Target, a bacterial Fe-S metabolism associated domain-containing protein: MTFDEKIKEYKEHIEVLKDIDKLEVYQWLIGLGKKLTDDSLSETKHTEDNRVSRCQFDLFVDKEDNKFKAWSNAMIAAGYAYILVDIFNSMTEEEFMNTTVEDFKKMKLDEMLTMNRQTGFYQMIEMMLNKS

Starting binder, a 122-residue nanobody: QVQLQESGGGLVQAGGSLRLSCAVSGSTSGIIETGWYRQAPGKQREFVASILFNGYTDYRDSVKGRFTISRDNAKNTVYLQMNSLKPEDTAVYYCNAEVLSPVKGEPPPDYWGQGTQVTVSS

Predicted structure:
Amino acid sequence: MTFDEKIKEYKEHIEVLKDIDKLEVYQWLIGLGKKLTDDSLSETKHTEDNRVSRCQFDLFVDKEDNKFKAWSNAMIAAGYAYILVDIFNSMTEEEFMNTTVEDFKKMKLDEMLTMNRQTGFYQMIEMMLNKS
Amino acid sequence: QVQLQESGGGLVQAGGSLRLSCAVSGSTSGIIETGWYRQAPGKQREFVASILFNGYTDYRDSVKGRFTISRDNAKNTVYLQMNSLKPEDTAVYYCNAEVLSPVKGEPPPDYWGQGTQVTVSS
Repeated sequence: MTFDEKIKEYKEHIEVLKDIDKLEVYQWLIGLGKKLTDDSLSETKHTEDNRVSRCQFDLFVDKEDNKFKAWSNAMIAAGYAYILVDIFNSMTEEEFMNTTVEDFKKMKLDEMLTMNRQTGFYQMIEMMLNKS
Repeated sequence: QVQLQESGGGLVQAGGSLRLSCAVSGSTSGIIETGWYRQAPGKQREFVASILFNGYTDYRDSVKGRFTISRDNAKNTVYLQMNSLKPEDTAVYYCNAEVLSPVKGEPPPDYWGQGTQVTVSS
């Protein structure tokens, strides 16, 4: 699945769930967080350099075996971390070079998150863009 | 639209126990997550434990196995049972609730209590 297809699918899913029941978006995020554990960031990489420090919870992101991986001790943070890992791992090198944090803000993948969680979400994006 | 009142703090010897309470009032039907955070003087506020709308719980690693978060829906109260307390657990403990926004496009707000002091003596 391509980068553009993943963005479109995530945005549509968020909008559909918000129209049905606003809590369904959070139940969906929790389910995505469980998927993160299937291929999570190795504990040896849970370092301060890899910490999303503006996240209120423990959240780490790095590359392992040429793929982005993440880990969090909180269910909702693990959920949005899965979304970002999934999207970034779908990007070509050209897409990676041409995509900015501002482009991600225009995608509005964070509309269901509190302001505090949005801060961690965008810090994680900045960190991932800098690890190319 | 949500008010939070903490209680149950105090002075306790290392190895002791305390139970914090967070009474939640107001429009409680849209609460996504209720949790406990703590802040020691000169340090950043840090996550301790939370309980989600569906009953799932999350813990800071350093308190896992010692602290237990729970909820009594009949009393609209969230509890933090703190066992095997250590001097490094000394902090002001804050209750927090993240609540669905009724306004389309607006991010969910969060609400904070005033805090309750926990002091663990060696």

The site is largely helical. It takes in the target's K22, L23, Y26, Q27, I30 and K34, faced by the binder's CDR1, CDR2 and part of CDR3. CDR2 also reaches target N73 to I76, CDR3 covers target E111 to Q118, and the framework meets target Q56 and F57. Numbering runs sequentially along each chain, without an antibody scheme.

Each effect reported here, like each structure, is computed rather than measured. Every step makes two changes to the baseline, the best binder up to that point.

## Step 1: positions 53 and 59

What happens with F53Y/Y59E, in CDR2? The pair is predicted to be deleterious. In the baseline, F53 rests against target L23, Y26 and Q27, while Y59 only grazes target N73. The variant cannot be placed reliably, so the cause is uncertain, though a hydroxyl at 53 may suit a partly nonpolar patch poorly.

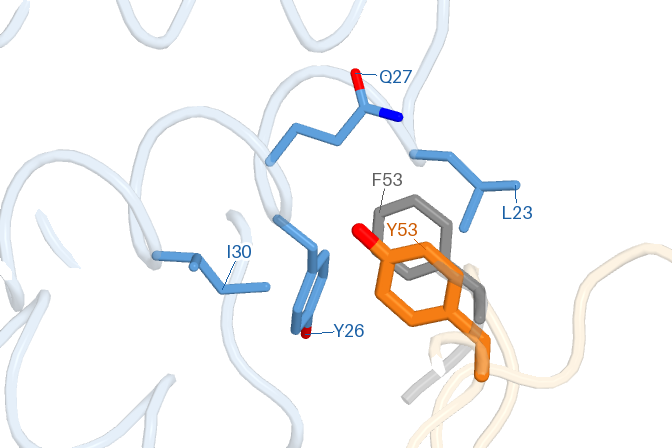
F53Y beside target L23, Y26, Q27 and I30, with the old side chain gray, the new one orange and target residues blue. In every panel, a dashed line is a polar contact in that particular model; a bond that most other predictions lack is treated as absent in the text.

## Step 2: positions 31 and 32

How does CDR1 take I31L/I32T? The result is a predicted loss. Residue 31 gives up a faint contact with target L23, while T32 keeps the contact with target Y26 and adds L23. The contacts do not explain the loss, but threonine does offer the aromatic ring less nonpolar surface than isoleucine.

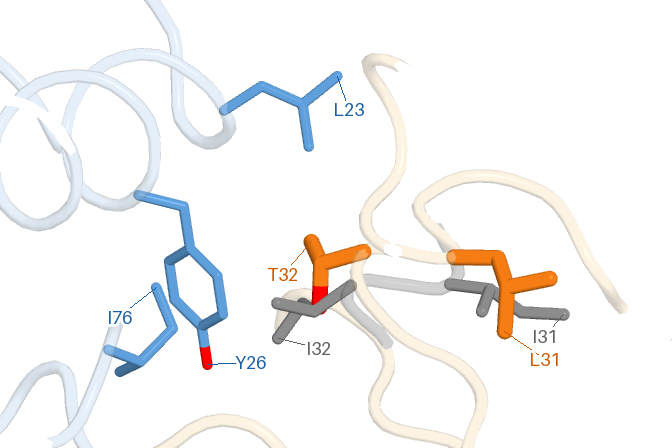
I31L/I32T with target L23, Y26 and I76.

## Step 3: positions 53 and 54

What does F53L/N54R do in CDR2? It is predicted to destabilize the complex greatly. It replaces both the ring lying on target L23, Y26 and Q27 and the small amide that hydrogen-bonds to Q27. No dependable pose emerges, but leucine may cover too little, or arginine may be too long.

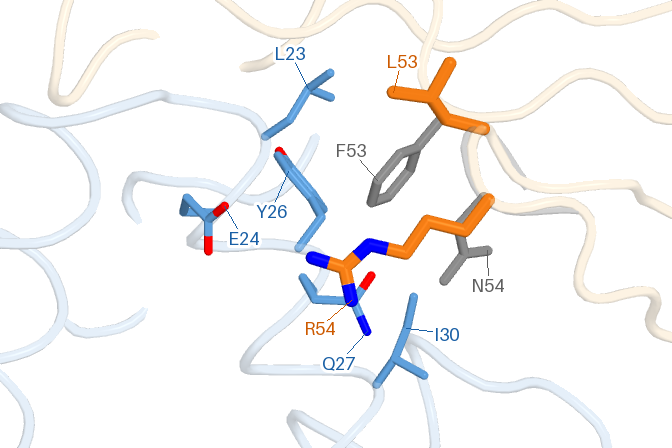
F53L/N54R laid onto the baseline pose, near target L23, Y26 and Q27.

## Step 4: positions 32 and 56

And I32K/Y56S, spanning CDR1 and CDR2? A large loss is predicted, with no clear binding pose. Lysine brings a charge to the position that packs against target Y26. Serine removes a ring that lies along target I30, K34 and M75 and hydrogen-bonds to K34. Either could be responsible.

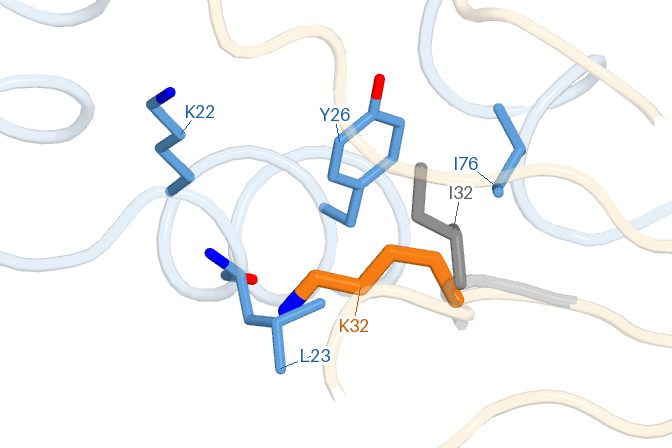
I32K superimposed on the baseline pose, with target K22, L23, Y26 and I76.

## Step 5: positions 52 and 53

How does the CDR2 pair L52R/F53L fare? It is predicted to be strongly deleterious. Baseline L52 nestles against target I30 and I76, where a charged group would probably be costly to bury, and the neighboring ring at 53 goes too. The variant's placement is too uncertain to test this reading.

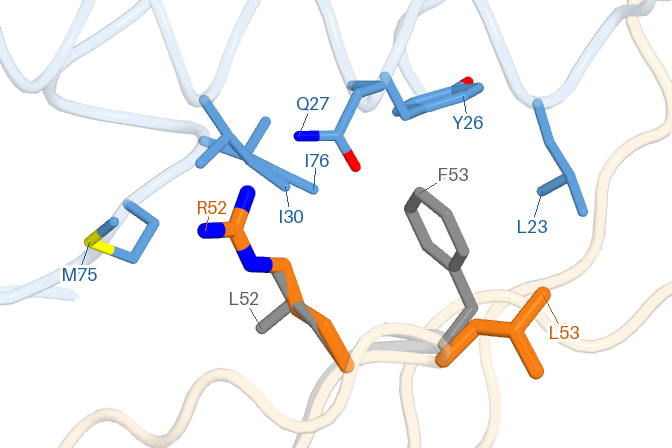
L52R/F53L overlaid on the baseline pose, with target L23, Y26, I30 and I76.

## Step 6: positions 32 and 56

What about I32R/Y56W? This is predicted to destabilize the complex severely, and its pose is unresolved. Tryptophan keeps a ring for target I30 and M75, but it is bulkier and lacks the hydroxyl for target K34. As in step 4, residue 32 turns positive, which may sit badly beside the target's K22 and nonpolar L23.

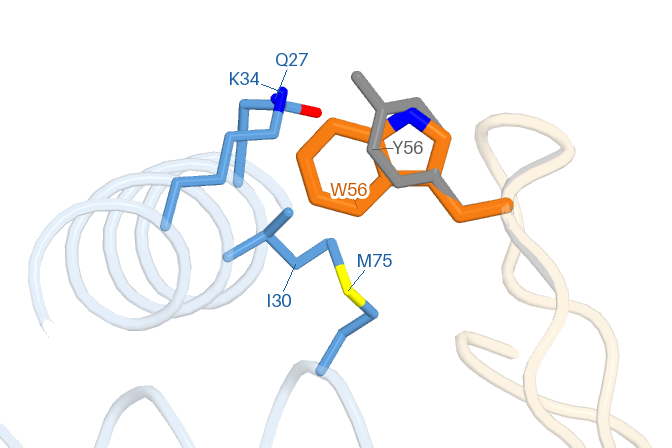
Y56W placed on the baseline pose, among target Q27, I30, K34 and M75.

## Step 7: positions 106 and 109

What follows from E106L/P109L, in CDR3? It brings a large predicted gain and becomes the baseline. Neither original residue touches the target consistently, and afterward only L109 does, brushing T114. Elsewhere, binder D110 now packs against target T114, while binder S101 loses its backbone hydrogen bond to target K22 and binder P107 eases off target M115.

So little new contact hardly explains the gain. Proline restricts the backbone, so replacing it may let the loop settle better.

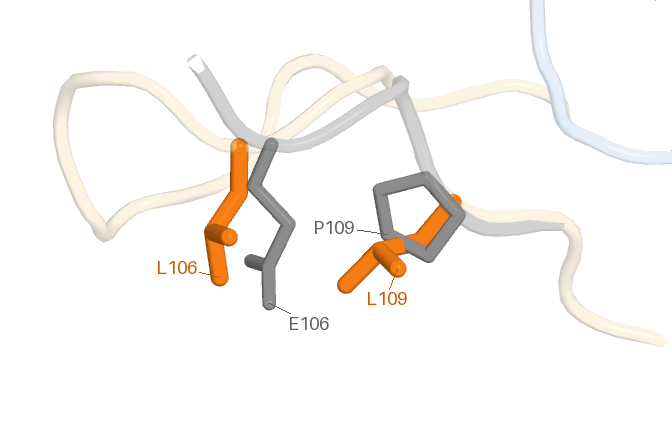
E106L/P109L, with no target residue near enough to be drawn.

## Step 8: positions 54 and 59

How do two valines, N54V/Y59V, do in CDR2? The predicted loss is large. V54 cannot make asparagine's hydrogen bond to target Q27 and only skims Q27 and I30. Residue 59 stays in faint contact with target N73. The missing bond is the visible difference, though Y59 might also support the binder's own fold.

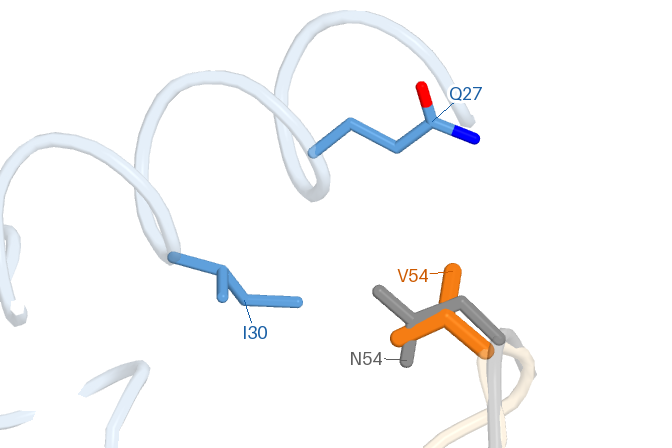
N54V next to target Q27 and I30.

## Step 9: positions 54 and 58

What if an amide and an acid trade places in CDR2, as N54D/D58N? The swap is predicted to be deleterious. D54 loses the hydrogen bond to target Q27. N58 lies against target N73 and A74, without aspartate's bond to the backbone of M75, and binder Y56 slips off target I30. Similar shapes seem insufficient when hydrogen-bond donors and acceptors change.

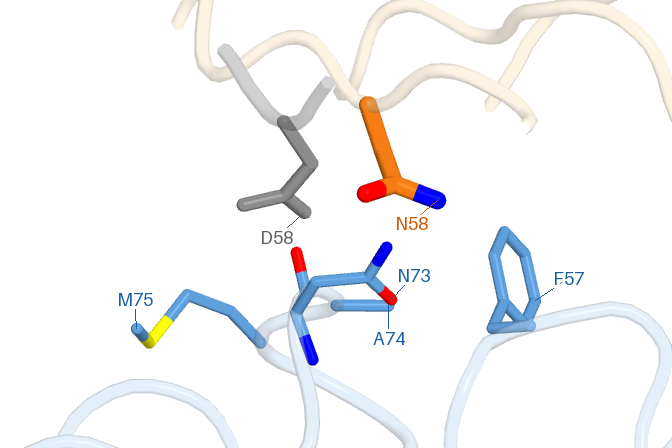
D58N with target F57, N73, A74 and M75.

## Step 10: positions 31 and 109

What is the effect of I31V/L109P, in CDR1 and CDR3? It is predicted to destabilize the complex markedly. V31 grazes target L23 just as isoleucine does. With proline back, binder residues 109 and 110 lose their contacts with target T114, and the bond from binder S101 to target K22 returns. This partial reversal of step 7, with L106 still present, points to position 109, although I31V prevents a clean assignment.

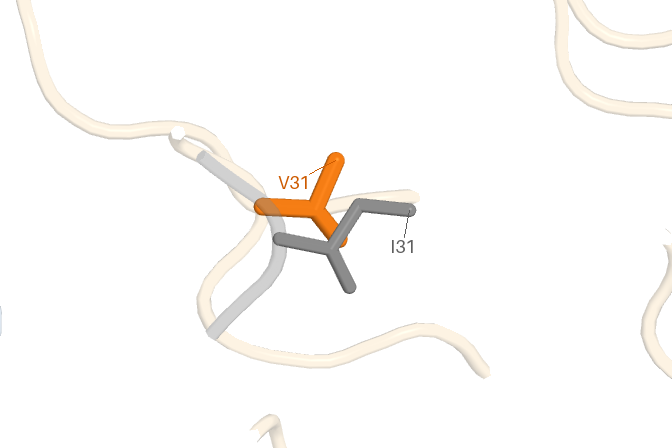
I31V, with no target residue within drawing range.

## Step 11: positions 53 and 56

Does it matter which CDR2 ring carries a hydroxyl, as in F53Y/Y56F? A loss is predicted. F56 keeps tyrosine's packing on target I30 and M75. Y53 gains a hydrogen bond to the backbone of target L23 but leaves Y26 and Q27, and binder N54 loses its bond to Q27. The new bond seems a poor trade for the broader fit.

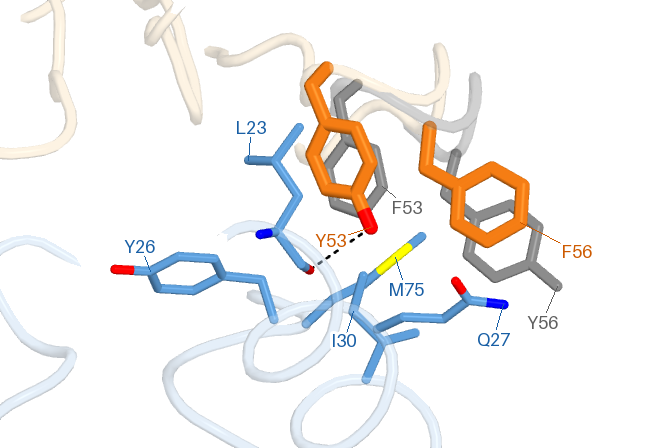
F53Y/Y56F with target L23, Y26, Q27, I30 and M75.

## Step 12: positions 56 and 110

How does Y56D/D110E, in CDR2 and CDR3, turn out? It is predicted to be beneficial, and both changes are carried forward. D56 keeps contact with target M75 but not I30, while E110 stays on target T114 without aspartate's hydrogen bond to N116. These contacts do not account for a gain. One possibility is attraction between the new negative charge at 56 and the target's nearby K34.

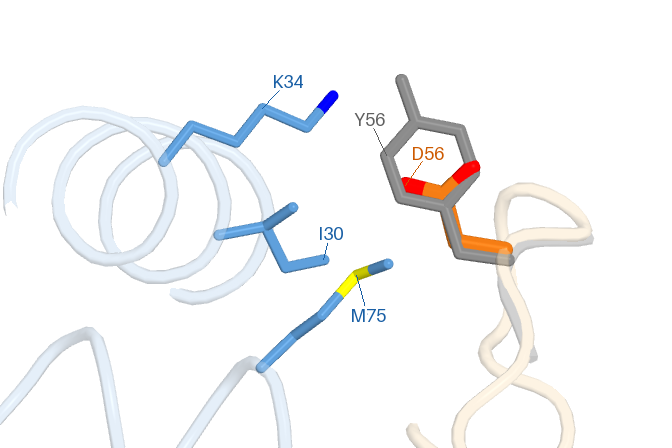
Y56D beside target I30, K34 and M75.

## Step 13: positions 52 and 53

What comes of L52V/F53M in CDR2? The pair is predicted to be highly deleterious. The shorter V52 reaches target I30 but no longer I76. M53 covers target L23, Y26 and Q27 but loses the contact F53 has with I30 in this baseline. Binder N54's bond to target Q27 disappears, though binder P108 picks up target Y26. Nonpolar character alone seems insufficient without the right reach and shape.

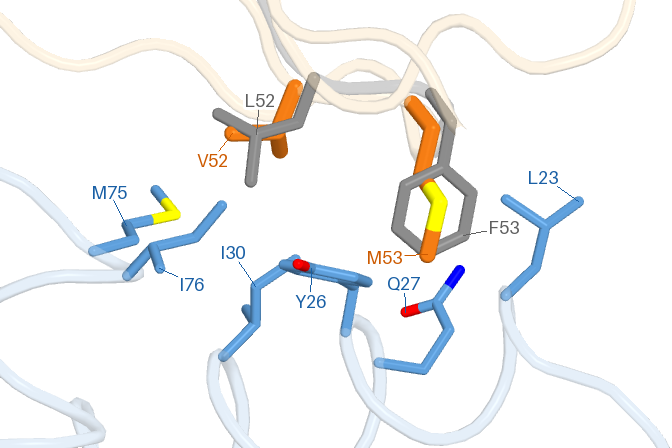
L52V/F53M with target L23, Y26, Q27, I30 and I76.

## Step 14: positions 52 and 104

And L52Y/K104P, in CDR2 and CDR3? This is predicted to stabilize the complex, making it the new baseline. Y52 keeps leucine's contacts with target I30 and I76, adds M75, and hydrogen-bonds to the backbone of both M75 and I76. P104 gives up lysine's glancing contact with target D19, and binder F53 comes off target I30. Tyrosine's mix of packing and polar bonding is the likelier source of the gain, though proline may help shape CDR3.

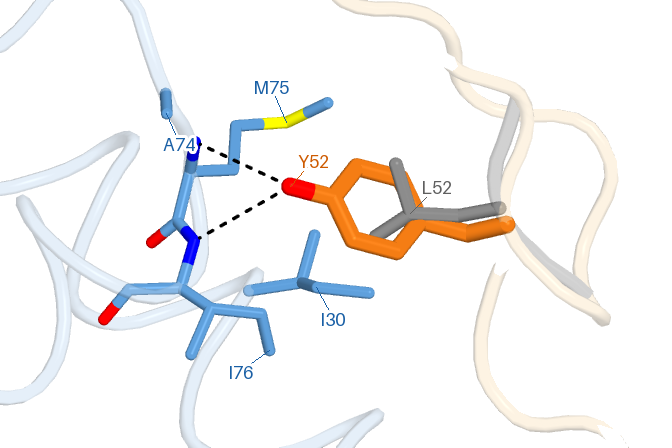
L52Y against target I30, A74, M75 and I76.

## Step 15: positions 32 and 107

What do opposite charges in CDR1 and CDR3, I32D/P107R, produce? A large predicted loss follows, with no trustworthy pose. Baseline I32 packs against target Y26, and P107 lightly touches target E111, L113, M115 and Q118. Position 32 may dislike charge of either sign, but replacing the proline could also disturb CDR3.

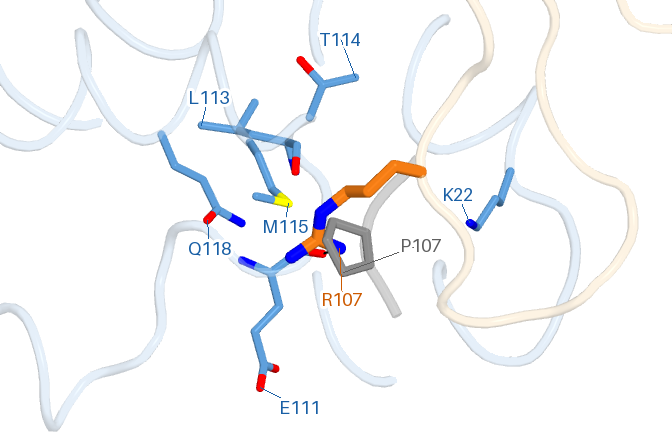
P107R set onto the baseline pose, near target E111, L113, M115 and Q118.

## Step 16: positions 52 and 101

How does Y52F/S101P, in CDR2 and CDR3, compare? It is predicted to be sharply destabilizing. F52 still packs against target I30, M75 and I76, but without a hydroxyl it loses both backbone hydrogen bonds. P101 drops serine's faint contact with target K22, and binder L100 leaves target L23. This fits a role for the hydroxyl, although the proline may share the blame.

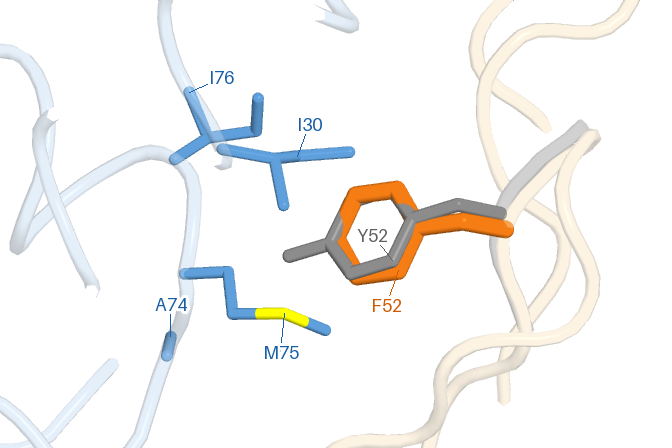
Y52F with target I30, A74, M75 and I76.

## Step 17: positions 29 and 108

What happens with S29A/P108I, in CDR1 and CDR3? The changes are predicted to be deleterious. A29 loses a marginal contact with target L23. I108 keeps target L113 and T114 but trades M112 for Y26, and binder E98 stops packing against target R117. Proline may hold this part of the loop in a more suitable position.

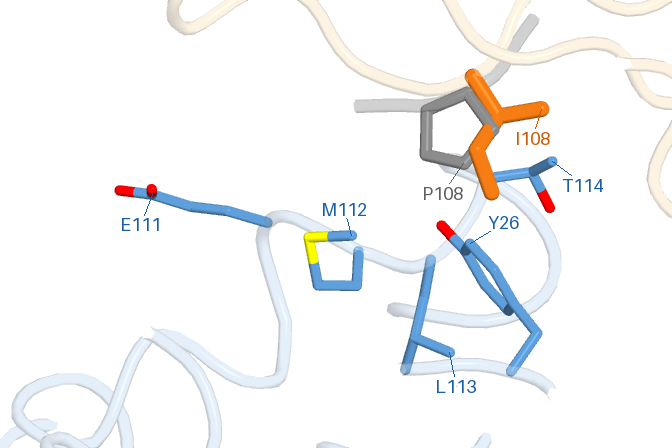
P108I with target Y26, M112, L113 and T114.

## Step 18: positions 53 and 56

What does F53I/D56M do in CDR2? The outcome is a large predicted loss. I53 retains target L23 but loses Y26 and Q27. M56 still touches target M75 but cannot form the salt bridge that D56 makes with target K34 in this baseline. Binder Y52 and N54 also lose their hydrogen bonds to target I76 and Q27, respectively, suggesting that CDR2's contacts depend on one another.

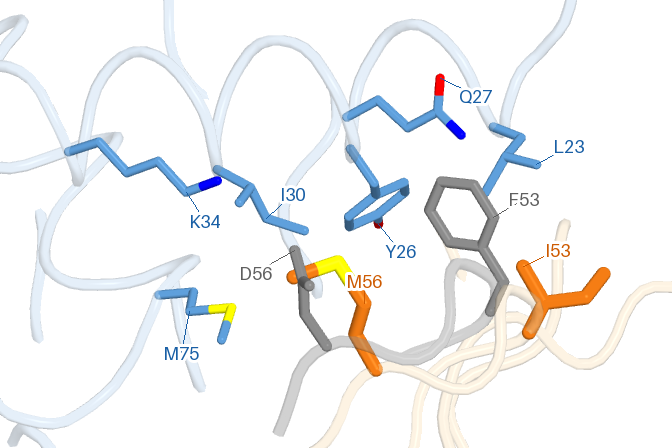
F53I/D56M with target L23, Y26, Q27, K34 and M75.

## The resulting design

The best design is the baseline from step 14. It carries L52Y/Y56D/K104P/E106L/P109L/D110E, with a confidently modelled interface and a large predicted gain over the start.

Its sequence: QVQLQESGGGLVQAGGSLRLSCAVSGSTSGIIETGWYRQAPGKQREFVASIYFNGDTDYRDSVKGRFTISRDNAKNTVYLQMNSLKPEDTAVYYCNAEVLSPVPGLPPLEYWGQGTQVTVSS

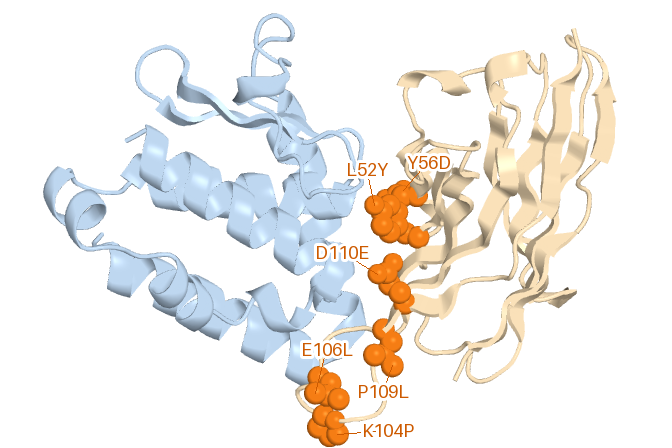
The whole final complex, with the target pale blue, the binder pale orange and side chains that differ from the start as orange spheres.

Since changes always come in pairs, preferences at single positions are inferences. The predictions favor a CDR2 that combines packing with well-placed polar groups. Binder Y52 covers target I30, M75 and I76 and bonds to the backbone of the last two, while F53 spans target L23, Y26 and Q27. Binder N54 supplies an amide for target Q27, D56 an acid for target K34, and D58 an acceptor for the backbone of target M75.

Beyond CDR2, they favor nonpolar I32 against target Y26, proline at 108 against target M112 to T114, and leucine over proline at 109. Several binder contacts persist without being varied: L100 on target K22, L23 and Y26, the E33 and E98 salt bridges to target R117, and framework Y37 and F47 on target Q56 and F57. In the final model, binder E110 also meets target T114 and bonds to N116.

The predictions argue against charge at binder position 32, a charged or shortened residue at 52, any of the tested replacements for F53, and changes that sacrifice the hydrogen bonds from 52, 54 and 58.